The target is an OST-HTH/LOTUS domain-containing protein from Bacteroidota, and the sequence used here may represent a single domain of it.

Target sequence: KKSSKANYDKITSKDIQLISQTIEDLADDDGWAFLGDVGSLLQKKQPNFDSRNYGFAKLTPLISSIDTFEIDKRESGNGRFKLVYVRIQEKKTKKHSRRKRTV

The binder is a nanobody, numbered sequentially along its chain rather than by an antibody convention.

Starting sequence: QVQLQESGGGLVQAGGSLRLSCAASGSISKSAPITWYRQAPGKQREWVATMGSVAPPLYASSVEGRFTLSRDNAKNTVYLQMNSLKPEDTAVYYCNLPRYRGDYWGQGTQVTVSS

Backbone model:
Amino acid sequence: KKSSKANYDKITSKDIQLISQTIEDLADDDGWAFLGDVGSLLQKKQPNFDSRNYGFAKLTPLISSIDTFEIDKRESGNGRFKLVYVRIQEKKTKKHSRRKRTV
Amino acid sequence: QVQLQESGGGLVQAGGSLRLSCAASGSISKSAPITWYRQAPGKQREWVATMGSVAPPLYASSVEGRFTLSRDNAKNTVYLQMNSLKPEDTAVYYCNLPRYRGDYWGQGTQVTVSS
């Protein structure tokens, strides 16, 4: 969720690459990483990283706002614990607007 | 494939301590949020604690302050230090690796706390 509009930073391609590299460092064979570990490693890589700089109270909604990433949430136990997974979304199927070579 | 093996269970008097181990073998991702569950006879399995690779550990309220997770990445092993044990901690303790496409489970280790 976003706070009220102010002087928030915009999510840059450099931010997306940092998050992507962090996910890749942690991902399993299917490309999924535990979001708790991703958040912790992001903080180690860039101590000033904070989702609130971008207008988000938590990391999960920040990452959900970026088309590059896919989030999956699972309830565990008595509903007191959620496992949140993230992966780099597989490349979207390109539109079949055919590249045309005309002169 | 991953195999999980618990060890360190046993019989202990109330107020005592045990350290459980969960050793993981096979191909493990760097993010392995190894999790402990327990199940007493006639009860549903309940979550106890979760240890991520980087994230701080999480505990069920019933064990917080008494149980402590730690990890030895060189051995792919997570430890559950259980202090101030109570008879209600008596259960089979299971190690679990939650995964998107199906969890891995150990066979369990029995913990019995006598009054």

The site on the target has a helical side, which includes L26, G36, D37, S40, L41 and K44, and a side built from strands, which includes D72, R74, S76, F81, L83 and Y85. Target loops add the aromatic residues W32 and F34 and an acidic run of D28, D29 and D30.

Each mutant is compared with the baseline, the best design up to that point. All structures and outcomes here come from computation, and none has been measured in an experiment.

The first mutant, Y100I in CDR3, is predicted to bind more tightly than the starting design. The tyrosine rests against target W32 and makes a backbone hydrogen bond to target R74. Isoleucine loses that bond in this model but keeps W32 and also touches target D72, R74 and Y85. A compact, branched side chain may fit between these rings and charged side chains more readily than a large flat one. Y100I enters the baseline.

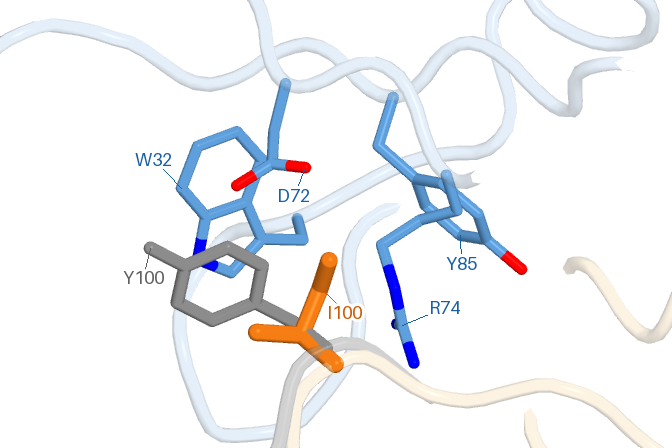
Y100I with the old side chain in gray, the new one in orange, and target W32, D72, R74 and Y85 in blue. The close-ups each come from a single predicted structure, whose polar contacts are dashed; the text follows the consensus of the predictions, so the two can differ.

P33I, in CDR1, comes out far behind in the prediction. The proline lies against target F34, whereas with isoleucine the nanobody cannot be placed reliably on the target. Both residues are nonpolar, so the position probably depends on something more particular, such as proline's small ring or its restraint of the backbone. Proline stays.

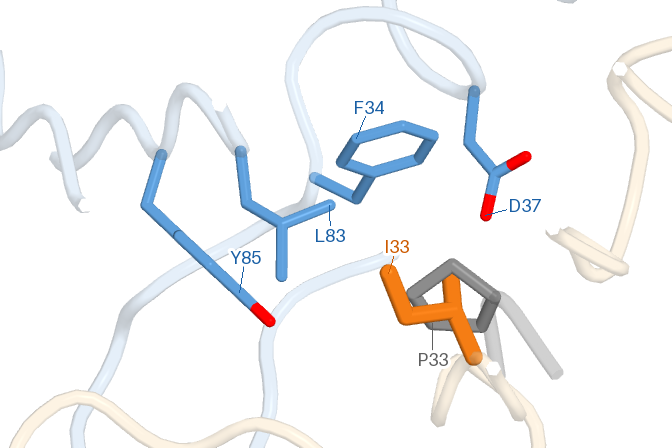
P33I beside target F34, D37, L83 and Y85.

P33Q/S53L changes CDR1 and CDR2 together and is predicted to bind more weakly. Glutamine still touches target F34 and adds a hydrogen bond to target D37, while leucine preserves the backbone bond from position 53 to D37. However, binder S31 loses its hold on D37, and binder V54 parts from target K44. Glutamine may be competing with S31 for the same carboxylate, though the two mutations cannot be judged separately here. Neither is kept.

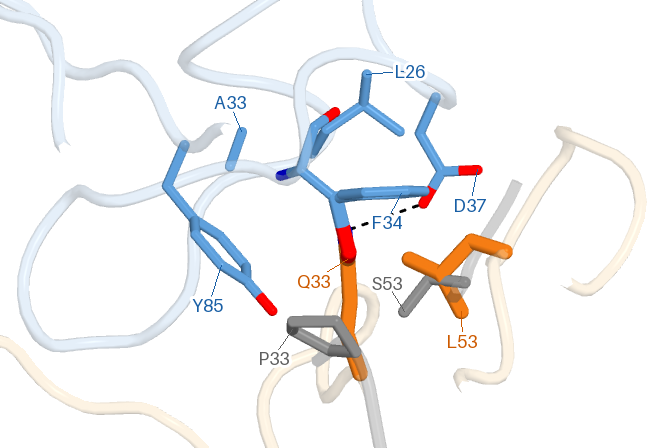
P33Q/S53L near target L26, F34 and D37, with the old binder superimposed on the new pose.

With R101L/D103E in CDR3, the prediction is essentially unchanged. In the baseline, binder R101 forms a salt bridge with target D30, and binder D103 forms one with target R74. Neither replacement keeps a stable contact. Exposed charge pairs often contribute little because water solvates the separated charges well, and new contacts elsewhere, such as binder P33 against target Y85, may also compensate. The baseline is retained.

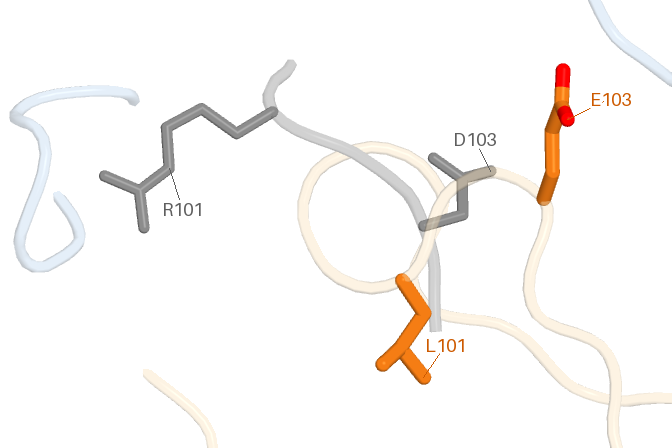
R101L/D103E with the old binder superimposed on the new pose and no target residue near enough to draw.

The CDR1 mutation A32K weakens predicted binding. Alanine only grazes target D37, and the lysine mutant yields no dependable model of the complex. A positive charge might seem suited to such an acidic site, but a long side chain may lack room at this point in the loop. Position 32 remains alanine.

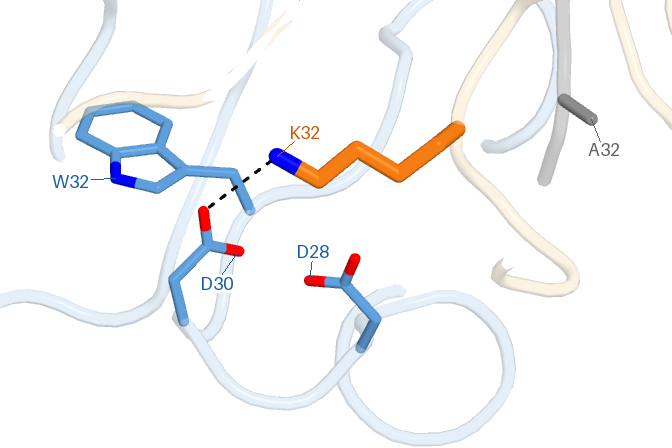
A32K with target D28, D30 and W32.

G52N/I100R, spanning CDR2 and CDR3, falls behind in the prediction. Arginine retains contact with target W32, D72 and Y85, adding a salt bridge to D72 and a backbone hydrogen bond to Y85. Asparagine finds no lasting partner where glycine had brushed target F34 and D37, and binder S53 and V54 lose their backbone bonds to D37. The loss in CDR2 plausibly outweighs the new charge pair, although either mutation could be responsible. Both are discarded.

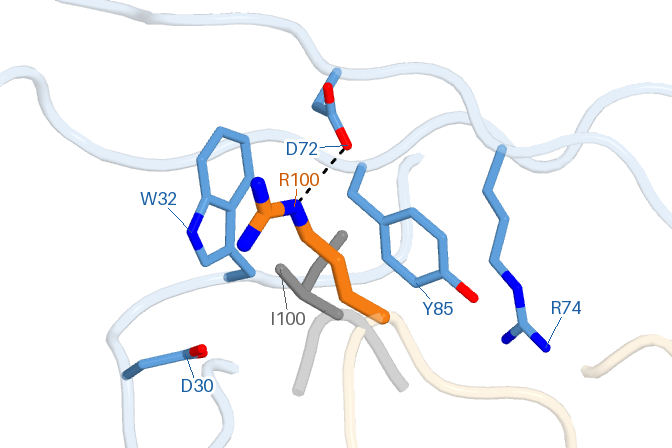
I100R among target D30, W32, D72, R74 and Y85.

P98W, in CDR3, is predicted to bind more weakly. The backbone hydrogen bond to target Y85 survives, but the side chain leaves target L83 and lies against target R74 and Y85. The adjacent binder residue, R99, loses its backbone bond to R74. The rigid indole may be too bulky to sit here without displacing the loop, and it is not adopted.

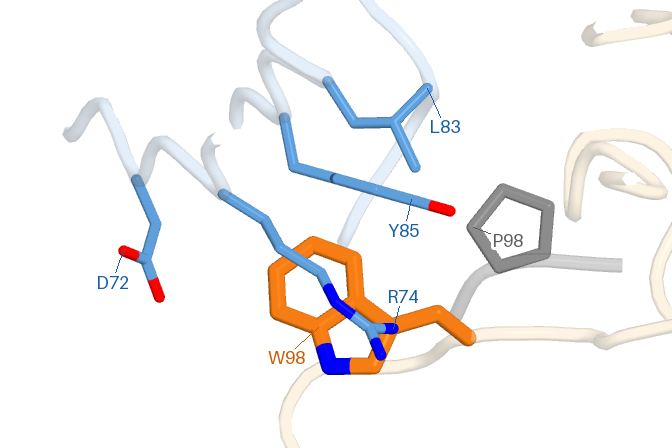
P98W with target D72, R74, L83 and Y85.

The CDR3 pair R99P/R101G comes out far behind in the prediction. In the baseline, R99 makes a backbone hydrogen bond to target R74 and R101 pairs with target D30, while the mutant has no trustworthy placement. Proline removes a backbone NH, glycine adds flexibility, and together they strip positive charge from a loop facing an acidic surface. Any of these could contribute, and both arginines stay.

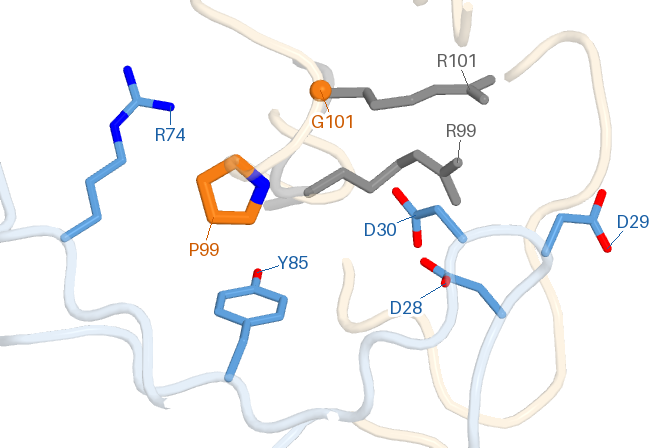
R99P/R101G near target D28, D29, D30, R74 and Y85.

For S31D in CDR1, predicted binding is much weaker. The serine nestles against target L26 and D37 and hydrogen bonds to D37. With aspartate, no reliable complex emerges. A likely reason is that a small hydrogen bond donor has become a negative charge beside another carboxylate. Serine is retained.

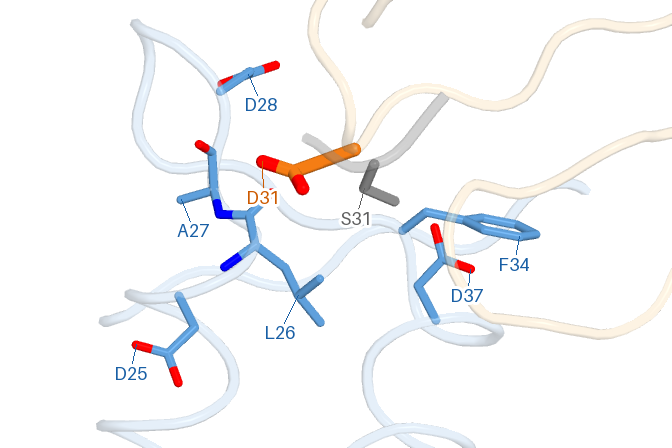
S31D with target D25, L26, D28, F34 and D37.

P98M, in CDR3, comes out ahead in the prediction. Methionine keeps proline's contact with target L83 and its backbone bond to target Y85, and it also reaches target R74. In CDR1, binder P33 gains contact with target L83 and Y85. The comparison with tryptophan is useful, since both replacements reach R74 but only methionine stays on L83. A slender, flexible chain appears able to extend the contact without disturbing the loop. P98M joins Y100I in the baseline.

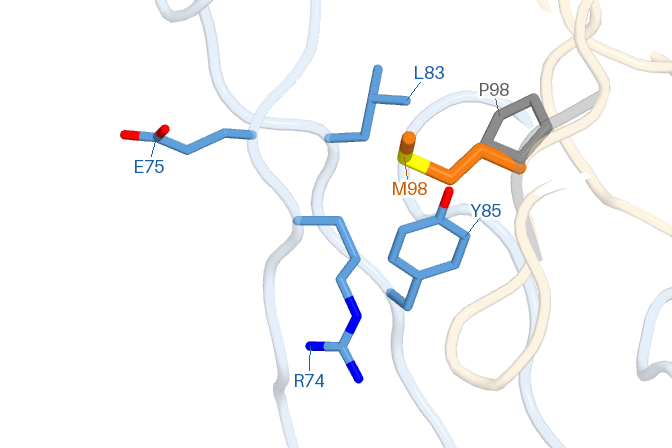
P98M beside target R74, E75, L83 and Y85.

T50D/V54Q, in CDR2, is predicted to bind far more weakly. Valine had lain against target D37, S40 and L41 with a backbone bond to D37, and glutamine maintains none of this. Aspartate makes more contact than threonine did, including a salt bridge to target R80 and a hydrogen bond to target N78. These arise in a shifted pose, however, in which binder S31 leaves target L26 and A33. The new polar contacts seem a poor exchange for nonpolar packing on the helix, and the pair is dropped.

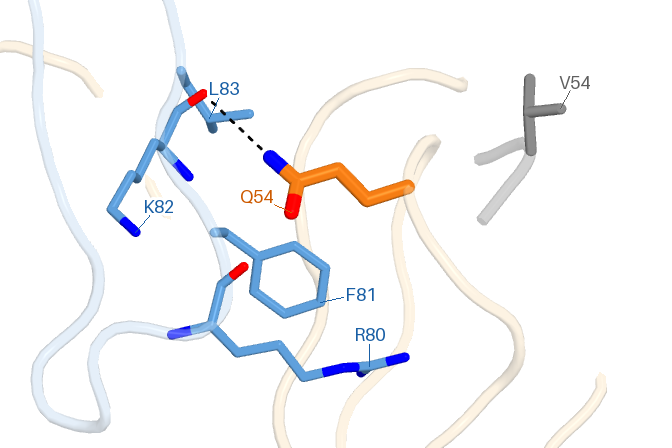
V54Q with target R80, F81, K82 and L83, the old binder overlaid on the new pose.

Another CDR2 pair, S53L/A55I, is predicted to bind more tightly. Both positions keep their backbone bonds to target D37, although serine's additional hydrogen bond is lost, and isoleucine touches target G36 as alanine did. Farther away, binder Y37, M98 and W105 meet target N78, S76 and G77, respectively, while binder R45 and W47 lose contacts in that region. The local contacts do not explain the gain, and neither mutation can be credited alone. Both enter the baseline.

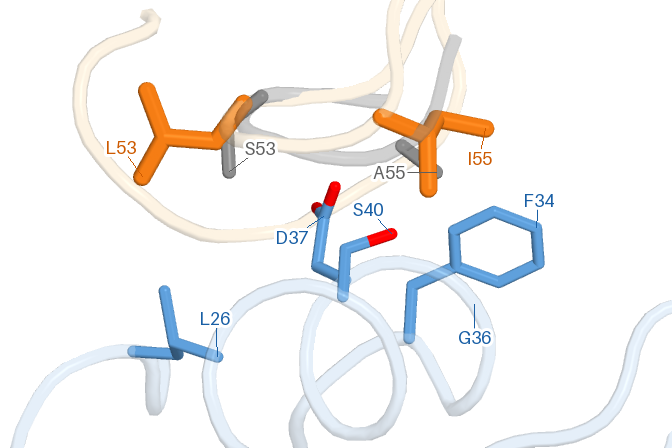
S53L/A55I with target L26, F34, G36, D37 and S40.

P33L/I100V, in CDR1 and CDR3, lands far behind in the prediction. The baseline proline touches target F34, L83 and Y85, and the isoleucine touches target W32, D72, K73, R74 and Y85. The mutant cannot be docked with confidence. The earlier P33I result makes the loss of proline a reasonable suspect, but shortening residue 100 may also cost packing. The baseline stands.

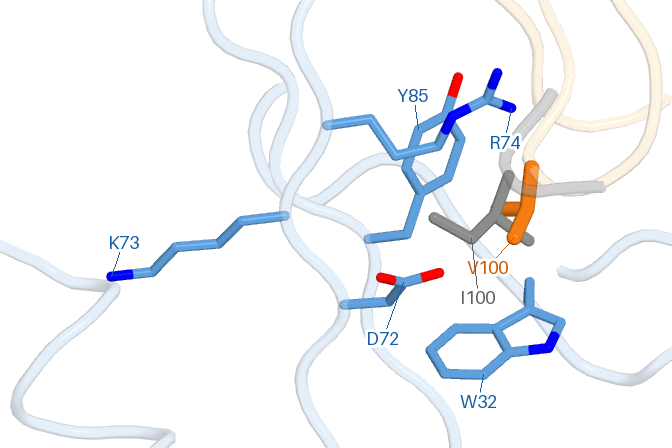
I100V among target W32, D72, K73, R74 and Y85.

S31N/R99H, in the same two loops, greatly weakens predicted binding. Asparagine hydrogen bonds to the backbone of target L26 but lacks serine's close packing and its bonds to target F34 and D37. Histidine trades the backbone bond to target R74 for a hydrogen bond to target D28 and contact with target Y85. Together with S31D, this suggests that position 31 has little spare room, although R99H may share the cost. Neither is carried forward.

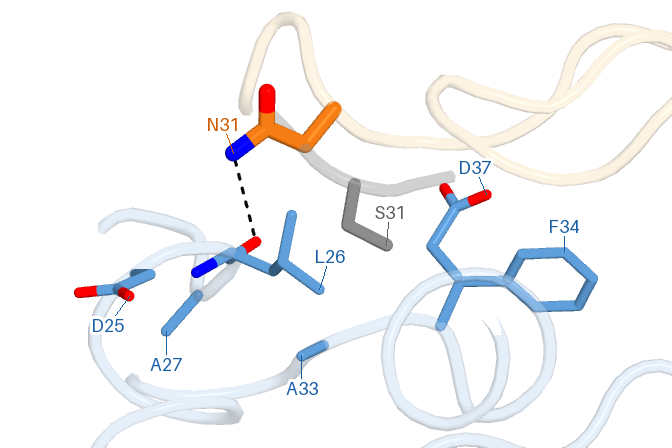
S31N beside target L26, A33, F34 and D37.

R99S alone comes out far behind in the prediction. The backbone bond from this CDR3 position to target R74 disappears, and serine only skims target R74 and Y85. In CDR1, binder K30 loses target D28 and binder S31 loses target D37. Serine could in principle make the same backbone bond, so the arginine side chain probably matters, perhaps through attraction to the target's acidic loop. R99 is kept.

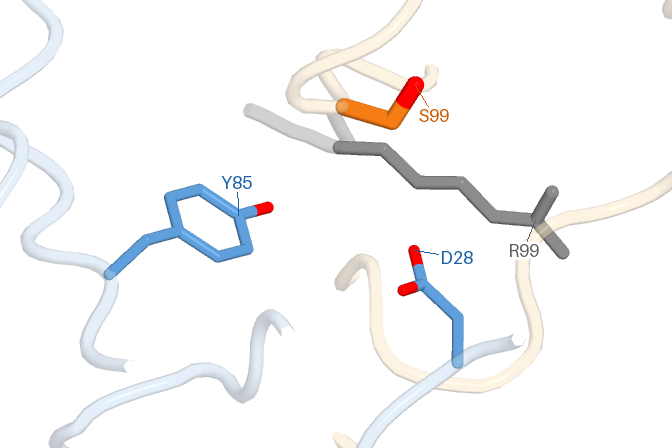
R99S with target D28 and Y85.

G52Y/L53A, in CDR2, moves ahead in the prediction. Glycine had made only glancing contact with target D37, whereas tyrosine rests on target F34. Alanine keeps the backbone bond to D37, as serine and leucine did at that position. Binder T35 and W47 gain contact with target F81, while binder S31 gives up some hydrogen bonding, including to D37. Aromatic packing on F34 is a plausible source of the gain, but G52Y is not tested alone. The baseline takes both mutations.

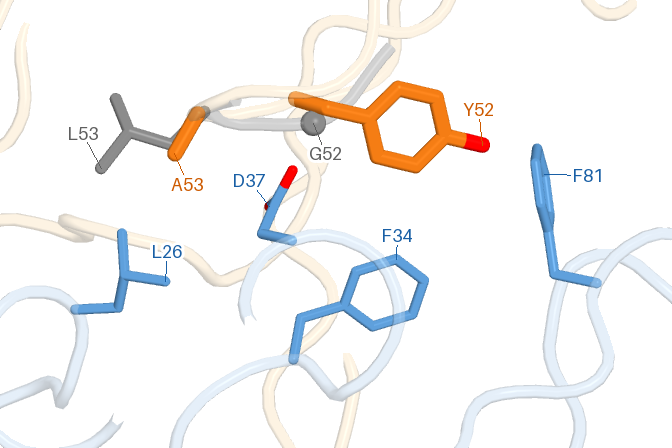
G52Y/L53A with target L26, F34, D37 and F81.

S27H/V54N, in CDR1 and CDR2, is predicted to bind much more weakly. Serine had touched target D29, and valine had covered target L26, D37, S40, L41 and K44. Neither new residue holds a contact, and the nanobody shifts on the target. As in the mutant containing V54Q, a polar amide at position 54 accompanies a changed pose. This points to a need for nonpolar packing there, though each case includes a second mutation. The pair is rejected.

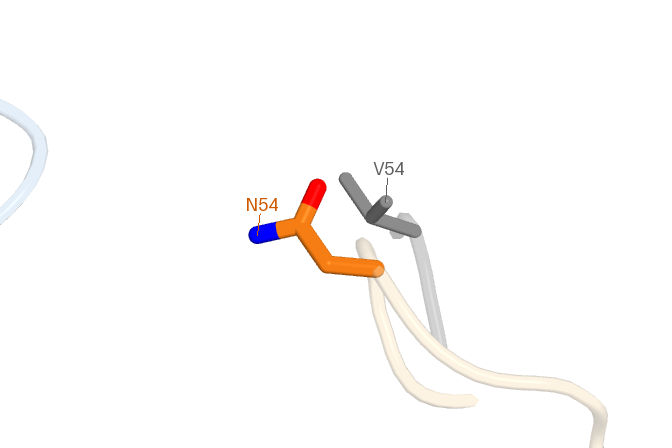
V54N with the old binder overlaid on the new pose and no target residue within drawing distance.

R101K, in CDR3, comes out about level with the baseline in the prediction. By now the arginine only lightly touches target W32 and R74, and lysine is similarly marginal against R74. The position appears peripheral, in agreement with R101L/D103E. Arginine remains.

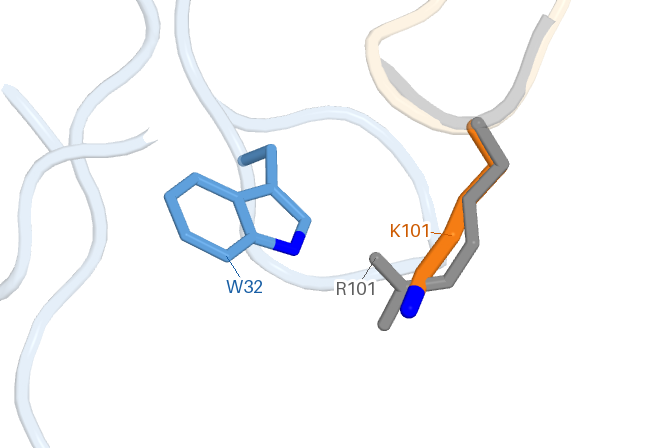
R101K near target W32.

M98L/R101K comes out behind in the prediction. Lysine just brushes target D30, and since R101K alone is neutral, M98L is the likely cause. Leucine keeps target S76 and L83 and the backbone bond to target Y85, and it adds target R74 and E75. Yet it loses target F81, as do binder T35 and T50. Methionine's longer, unbranched chain may better support the packing around that ring. The baseline is unchanged.

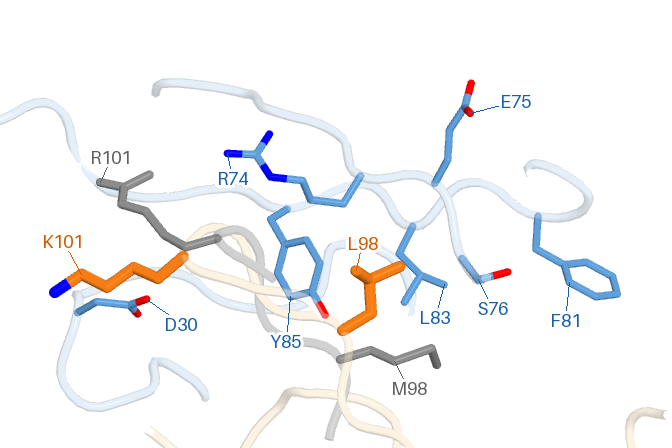
M98L/R101K with target D30, R74, E75, S76, F81, L83 and Y85.

The best design overall is G52Y/S53A/A55I/P98M/Y100I, with position 53 having passed through leucine. It comes out far ahead of the starting nanobody in the prediction, and its interface is modelled with confidence.

Final sequence: QVQLQESGGGLVQAGGSLRLSCAASGSISKSAPITWYRQAPGKQREWVATMYAVIPPLYASSVEGRFTLSRDNAKNTVYLQMNSLKPEDTAVYYCNLMRIRGDYWGQGTQVTVSS

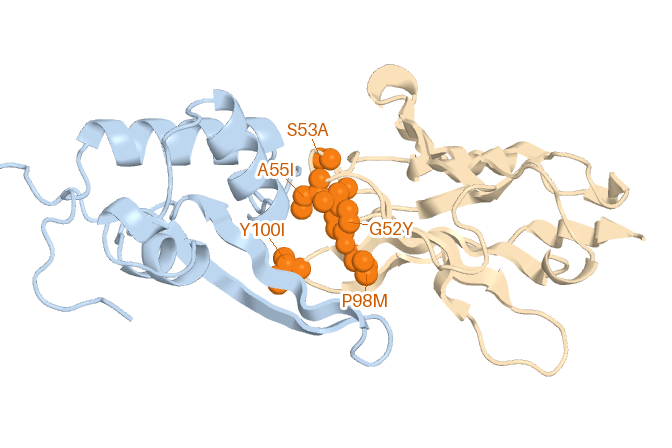
The final complex, with the target in pale blue, the binder in pale orange and the side chains that differ from the start as orange spheres.

Against this target, the predictions favor well-fitted nonpolar side chains supported by backbone hydrogen bonds. In CDR3, that means a flexible methionine at 98 against target F81 and L83 and an isoleucine at 100 against target W32 and Y85, with the loop's backbone bonded to target R74 and Y85. Arginine is preferred at 99, where the final model shows salt bridges to target D29 and D30, whereas position 101 tolerates change. In CDR2, the backbone of residues 53 to 55 holds target D37, and valine at 54 covers the helical surface. Tyrosine at 52 on target F34 and isoleucine at 55 on target G36 are favored as members of paired mutations. CDR1 fares best with the compact S31, A32 and P33.

The predictions argue against larger or charged residues in that CDR1 segment, polar amides at 54, tryptophan or leucine in place of methionine at 98, and the loss of R99. They also give little reason to add a salt bridge when it comes with the loss of the CDR2 backbone's grip on target D37.